Substitutions in a nanobody against a Rhodococcus STAS domain-containing protein

Target, the STAS domain-containing protein: MTVSDFTDVRSTAPARRHSIGIESYSPDLTVVRAVGELDMSARADLVNALDGALRGNAVVLLDLSAVDFMYSGAASVIVDAVERSDGRVEVFAPTRPARRVLDAVGASFIGEDPSAR

Starting binder, numbered sequentially like the target: QVQLVESGGGLVQPGGSLRLSCAASGFTSNIYMMGWYRQAPGKQRELVARFLIVGLTDYADSVKGRFTISGDNAKNTVYLQMNSLKPEDTAVYYCNAYRWRLRGGVTKEDYWGQGTQVTVSS

Every structure here, and every gain, loss or tie in binding, is a computed estimate rather than a measurement.

Step 1. Problem: Is Y32L/I53V/L102R predicted to favour binding or disfavour it? Solution: It strongly favours it in the model and becomes the incumbent, the best design so far. In CDR1, L32 keeps tyrosine's contact with target L29 and adds E90. In CDR2, V53 preserves the backbone hydrogen bond to target Y25. In CDR3, R102 trades packing against target V59 for a hydrogen bond to the N57 backbone. No single substitution can be credited.

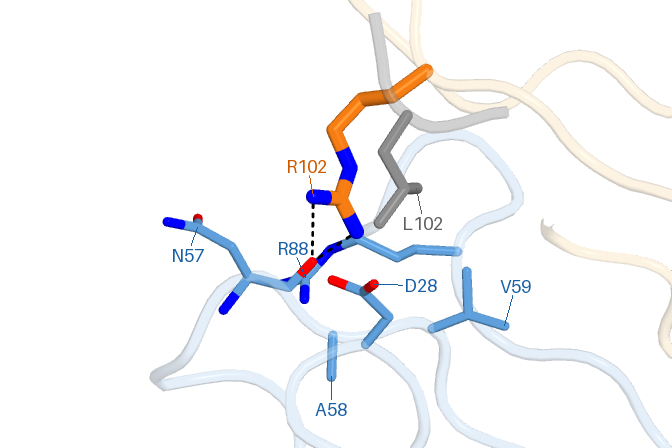
L102R near target N57 and V59, with the old side chain gray, the new one orange and target residues blue. The close-ups each come from a single predicted structure, whose polar contacts are dashed; the text follows the consensus of the predictions, so the two can differ.

Step 2. Problem: Is the V54T/K108R variant predicted to be the better binder? Solution: No, it is predicted worse, so the incumbent stays. In CDR2, the more polar T54 loses target L61. In CDR3, R108 keeps the salt bridge to target E90 but drops the hydrogen bond to G87 and approaches R117, which may repel it.

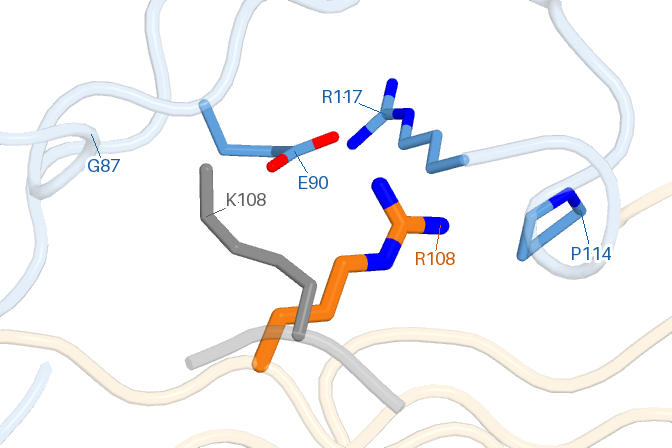
K108R near target G87, E90 and R117.

Step 3. Problem: Does R50Y/L52I, in CDR2, strengthen the modelled hold on the target? Solution: No, predicted binding gets much weaker. The pose shifts, with Y50 leaving target I110 and G111 to hydrogen-bond with R33, D63 and S65. I52 keeps target L61 but loses F92. The new bonds apparently cannot repay the displacement.

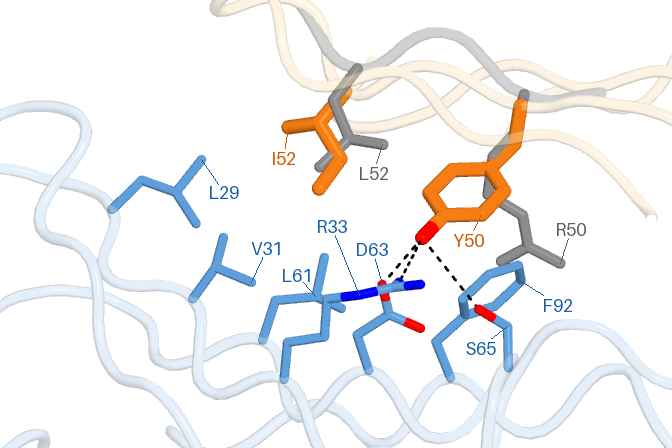
R50Y/L52I near target R33, L61, D63, S65 and F92, with the old binder laid onto the new pose.

Step 4. Problem: Is L56I/Y98S computed to bind more strongly than the incumbent? Solution: No, it is predicted far weaker. Previously, L56 in CDR2 rested against target D63 and F92, while Y98 in CDR3 hydrogen-bonded to E90. Serine probably cannot reach that far, but the variant has no reliable placement from which to judge.

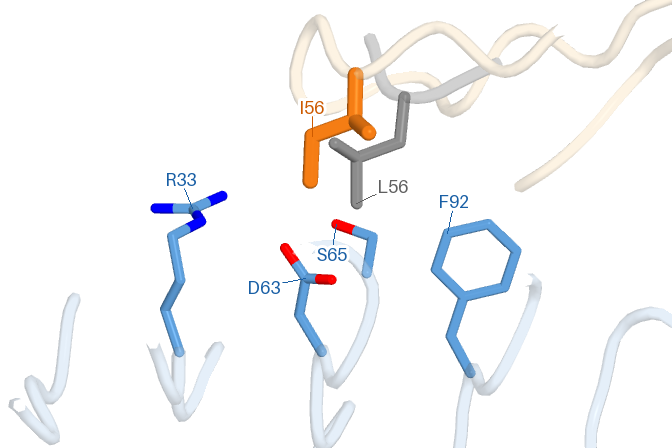
L56I near target D63 and F92.

Step 5. Problem: What is the expected binding outcome of W100F/R102L, in CDR3? Solution: Probably improved binding, making this the incumbent. The smaller F100 ring retains target D28 and V59. The restored L102 gives up target N57 to lie against D28, and binder N30 gains a hydrogen bond to D28. The pair may fit this loop more snugly.

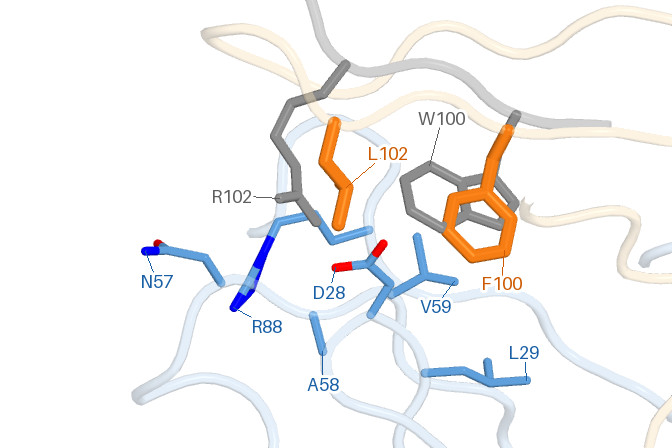
W100F/R102L near target D28, N57 and V59.

Step 6. Problem: With V53I/F100W, would the modelled complex be more or less stable? Solution: Much less stable, by prediction. I53 contacts target Y25 just as valine does, and W100 adds L29. However, binder N30 loses target D28 and binder L32 loses I110, suggesting that the extra bulk unsettles CDR1.

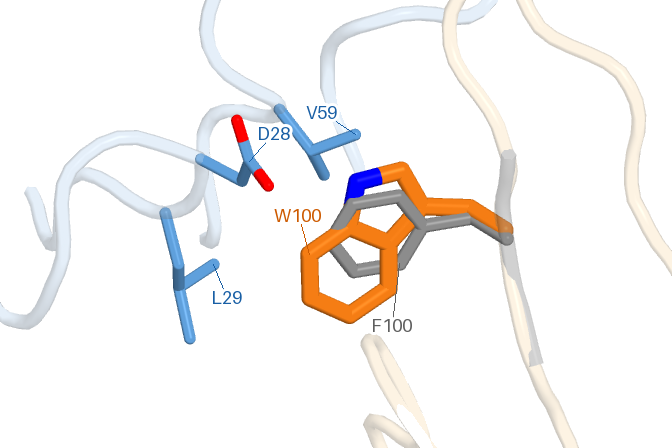
F100W near target D28, L29 and V59.

Step 7. Problem: Is L52H/F100S/K108L expected to favour binding or disfavour it? Solution: It heavily disfavours it in the model, with no dependable pose. Polar residues replace hydrophobic ones that covered target L61, F92 and V59, and L108 cannot form lysine's salt bridge to target E90. Any of these could matter.

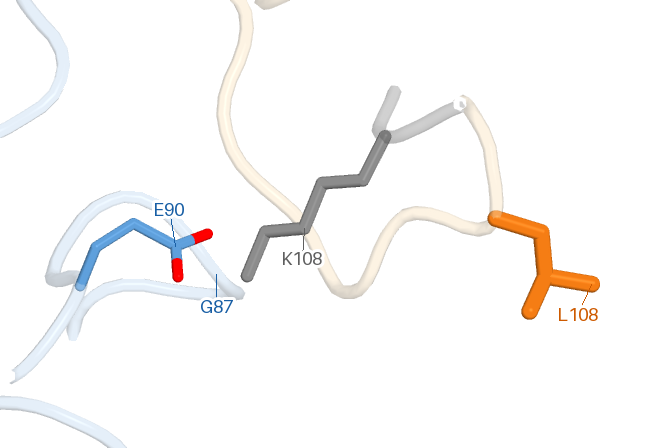
K108L near target G87 and E90, with the variant laid onto the earlier design's pose.

Step 8. Problem: Is L56V/V106D predicted to be the better binder? Solution: No, it is predicted far worse. The shorter V56 only grazes target D63 and F92. In CDR3, D106 gives up valine's packing against target V59, G87 and R88, and its charge finds no steady partner.

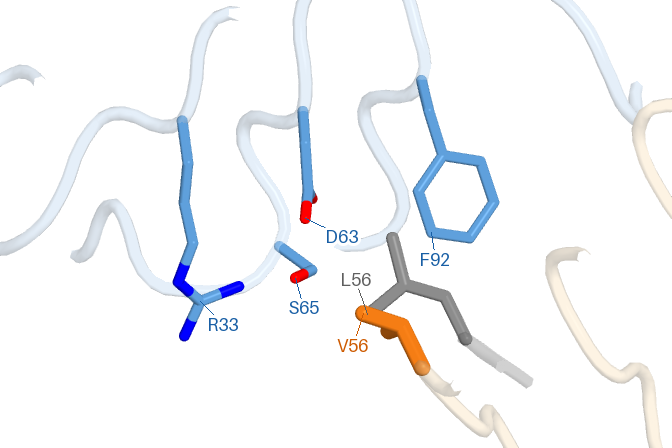
L56V near target R33, D63, S65 and F92.

Step 9. Problem: Does F100V/V106E strengthen the computed hold on the target? Solution: No, predicted binding stays roughly level, and the incumbent remains. V100 keeps target V59 and swaps D28 for E90, while E106 merely brushes R88. Binder L102 picks up target A58 and V59, perhaps compensating.

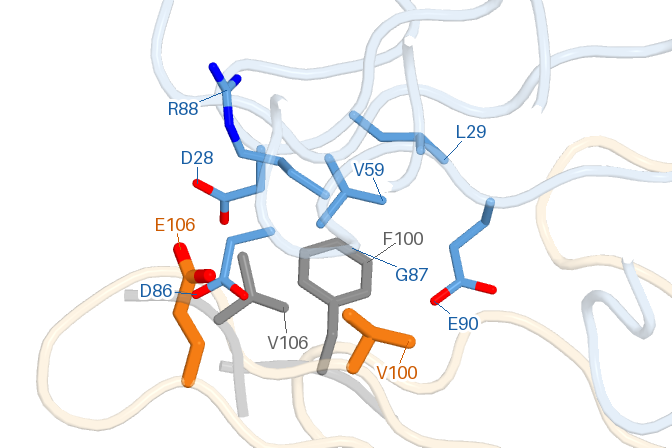
F100V/V106E near target D28, V59, R88 and E90.

Step 10. Problem: Is T57P/F100R modelled as a stronger binder than the incumbent? Solution: No, it is predicted much weaker. In CDR2, proline loses threonine's faint contact with target F92. R100 leaves target D28 and V59 for a salt bridge to E90, and the pose moves. Either backbone restriction or the new charge could be responsible.

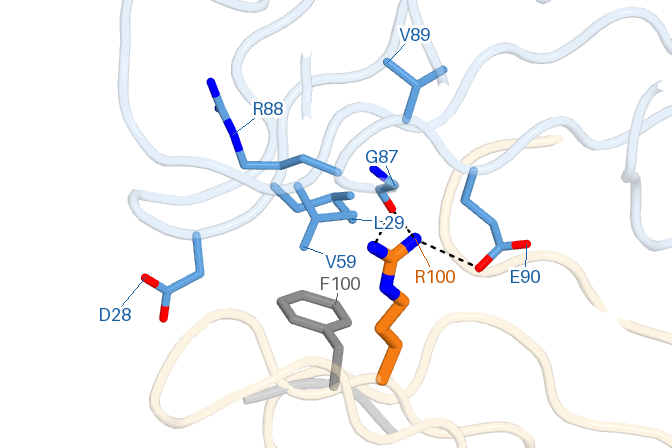
F100R near target V59, G87, R88 and E90.

Step 11. Problem: What is the expected binding outcome of L52S/L56S/D110Y? Solution: Probably unchanged binding, so nothing is carried forward. S52 loses target L61 and F92. In CDR3, Y110 keeps target P114 but forfeits the R117 salt bridge. S56 still touches target F92, and its hydroxyl bonds to D63 and S65, possibly offsetting those losses.

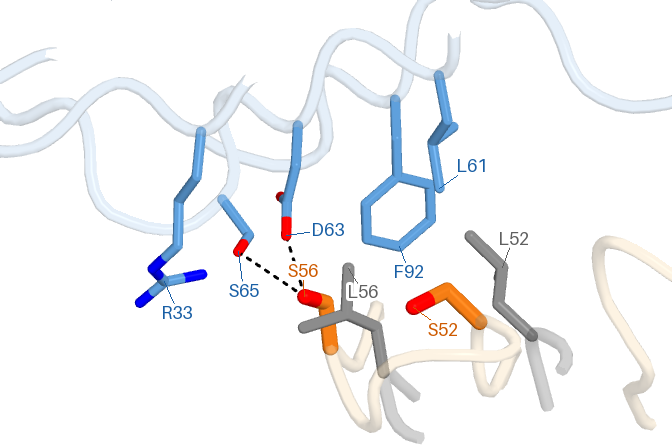
L52S/L56S near target L61, D63, S65 and F92.

Step 12. Problem: With R50K/K108G, would the predicted complex be more or less stable? Solution: Less stable, in the model. K50 touches target F92 and G111 but lacks arginine's hydrogen bonds to the I110 and G111 backbone. G108, having no side chain, surrenders both the salt bridge to target E90 and the bond to G87.

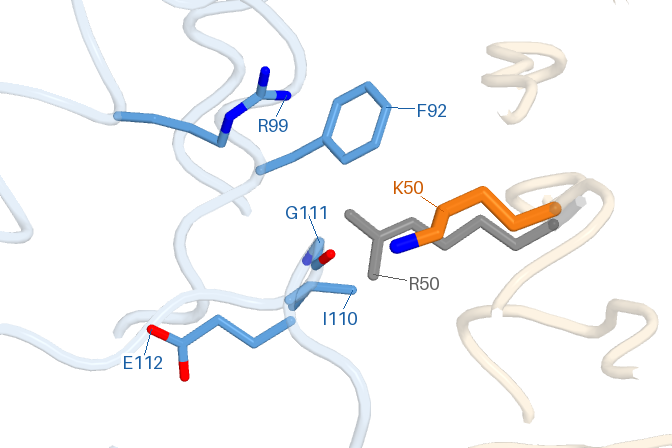
R50K near target F92, I110 and G111.

Step 13. Problem: Is L52Y/F100A predicted to favour binding or disfavour it? Solution: It sharply disfavours it in the model. Y52 keeps target F92 but exchanges L61 for I110. A100 touches only target E90 and is probably too small to cover V59.

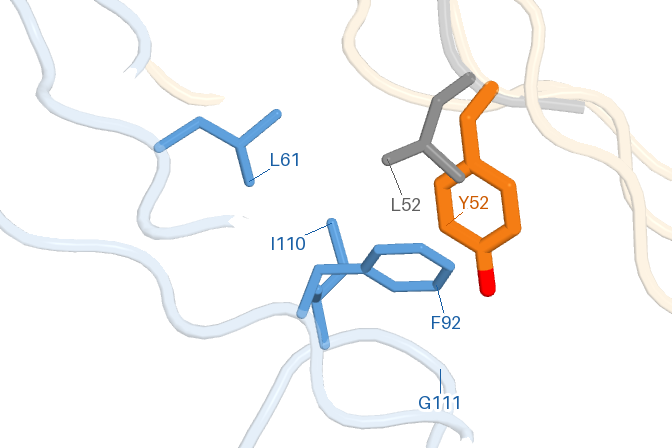
L52Y near target L61, F92 and I110.

Step 14. Problem: Is R50V/R103S predicted to be the better binder? Solution: Yes, it is predicted better and becomes the incumbent. V50 sheds arginine's hydrogen bonds and hardly meets the target, but removes a positive charge beside target R99. The framework gains contacts: binder Y37 bonds to the target E112 backbone, R45 pairs with target D113, and L47 meets target G111. Less bulk and repulsion may allow this. Position 103, in CDR3, has no steady contact either way, though its contribution cannot be excluded.

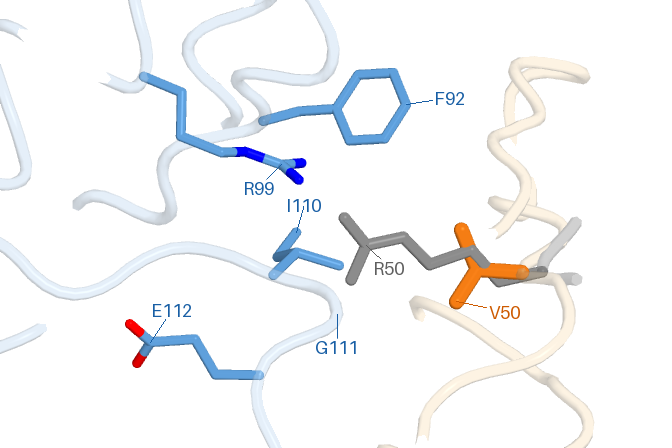
R50V near target R99, G111 and E112.

Step 15. Problem: Does D58Q/Y98L strengthen the modelled hold on the target? Solution: No, predicted binding gets weaker. In CDR2, neutral Q58 stays against target F92 and P94 but loses the R99 salt bridge. L98 has no hydroxyl for target E90 and also loses R117.

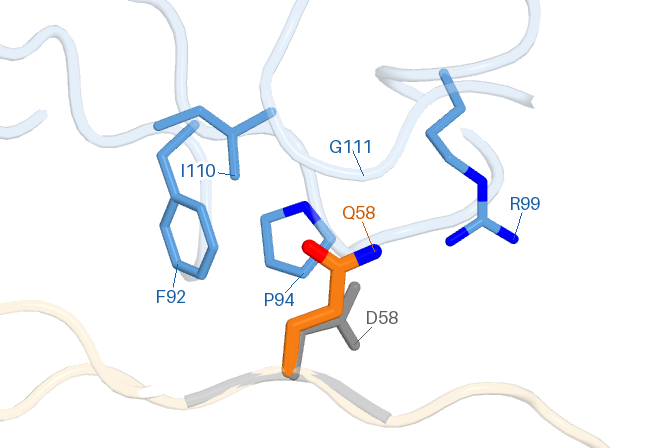
D58Q near target F92, P94 and R99.

Step 16. Problem: Is L52Y/L102G computed to bind more strongly than the incumbent? Solution: No, it is predicted far weaker. Y52 again misses target L61, and G102 loses leucine's contact with D28, perhaps also loosening CDR3. Binder L32 and M33 both lose target I110.

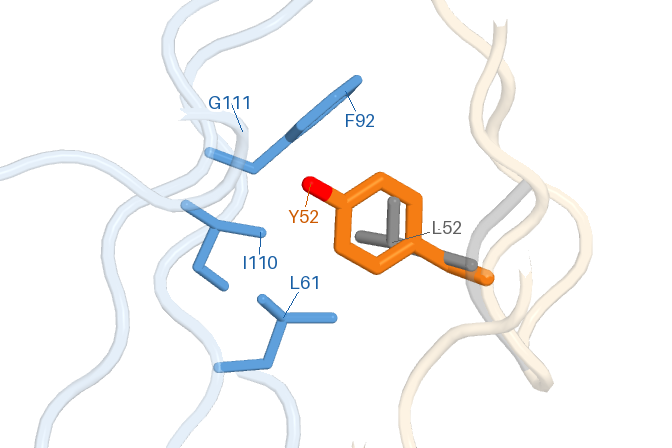
L52Y beside target L61, F92, I110 and G111.

Step 17. Problem: What is the expected binding outcome of L52F/Y98E? Solution: Probably greatly diminished binding. Like tyrosine, F52 keeps target F92 and I110 but misses L61. E98 replaces a hydrogen bond to target E90 with a nearby like charge, which is likely repulsive.

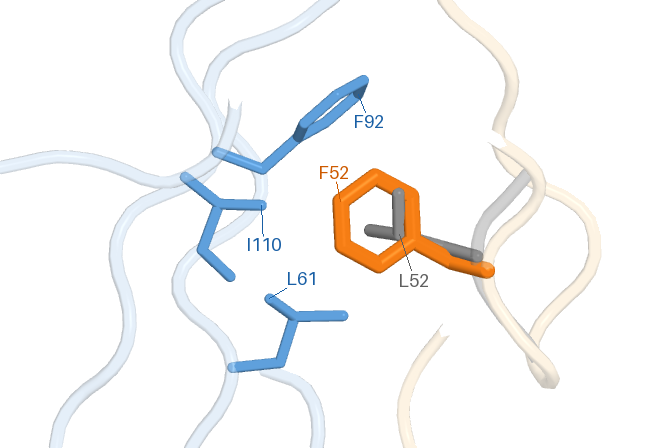
L52F near target L61, F92 and I110.

The best design comes from step 14. It carries Y32L/R50V/I53V/W100F/R103S, has a confidently modelled interface, and is predicted to bind far better than the start.

Final binder: QVQLVESGGGLVQPGGSLRLSCAASGFTSNILMMGWYRQAPGKQRELVAVFLVVGLTDYADSVKGRFTISGDNAKNTVYLQMNSLKPEDTAVYYCNAYRFRLSGGVTKEDYWGQGTQVTVSS

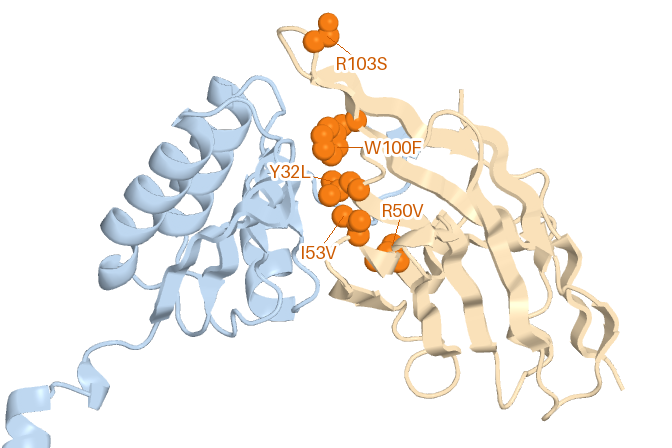
The final complex, with the target pale blue, the binder pale orange and side chains that differ from the start as orange spheres.

What does this target want? Substitutions always come in groups here, so each preference is an inference. The predictions favour modest hydrophobic side chains over the target's nonpolar surface: binder L32 on L29 and I110, V53 and V54 on Y25, L52 on L61 and F92, and F100 on V59. They also favour complementary polar partners: binder Y98 and K108 for target E90, D58 for R99, and N30 for D28. A small, neutral residue at binder position 50 appears to help the framework meet target G111 to D113.

There is some latitude, since variants with valine at binder position 100, or serines at 52 and 56, tie with their incumbent. The predictions discourage aromatic rings at 52, isoleucine or valine at 56, replacing Y98 or K108, and tryptophan, arginine, alanine or serine at 100.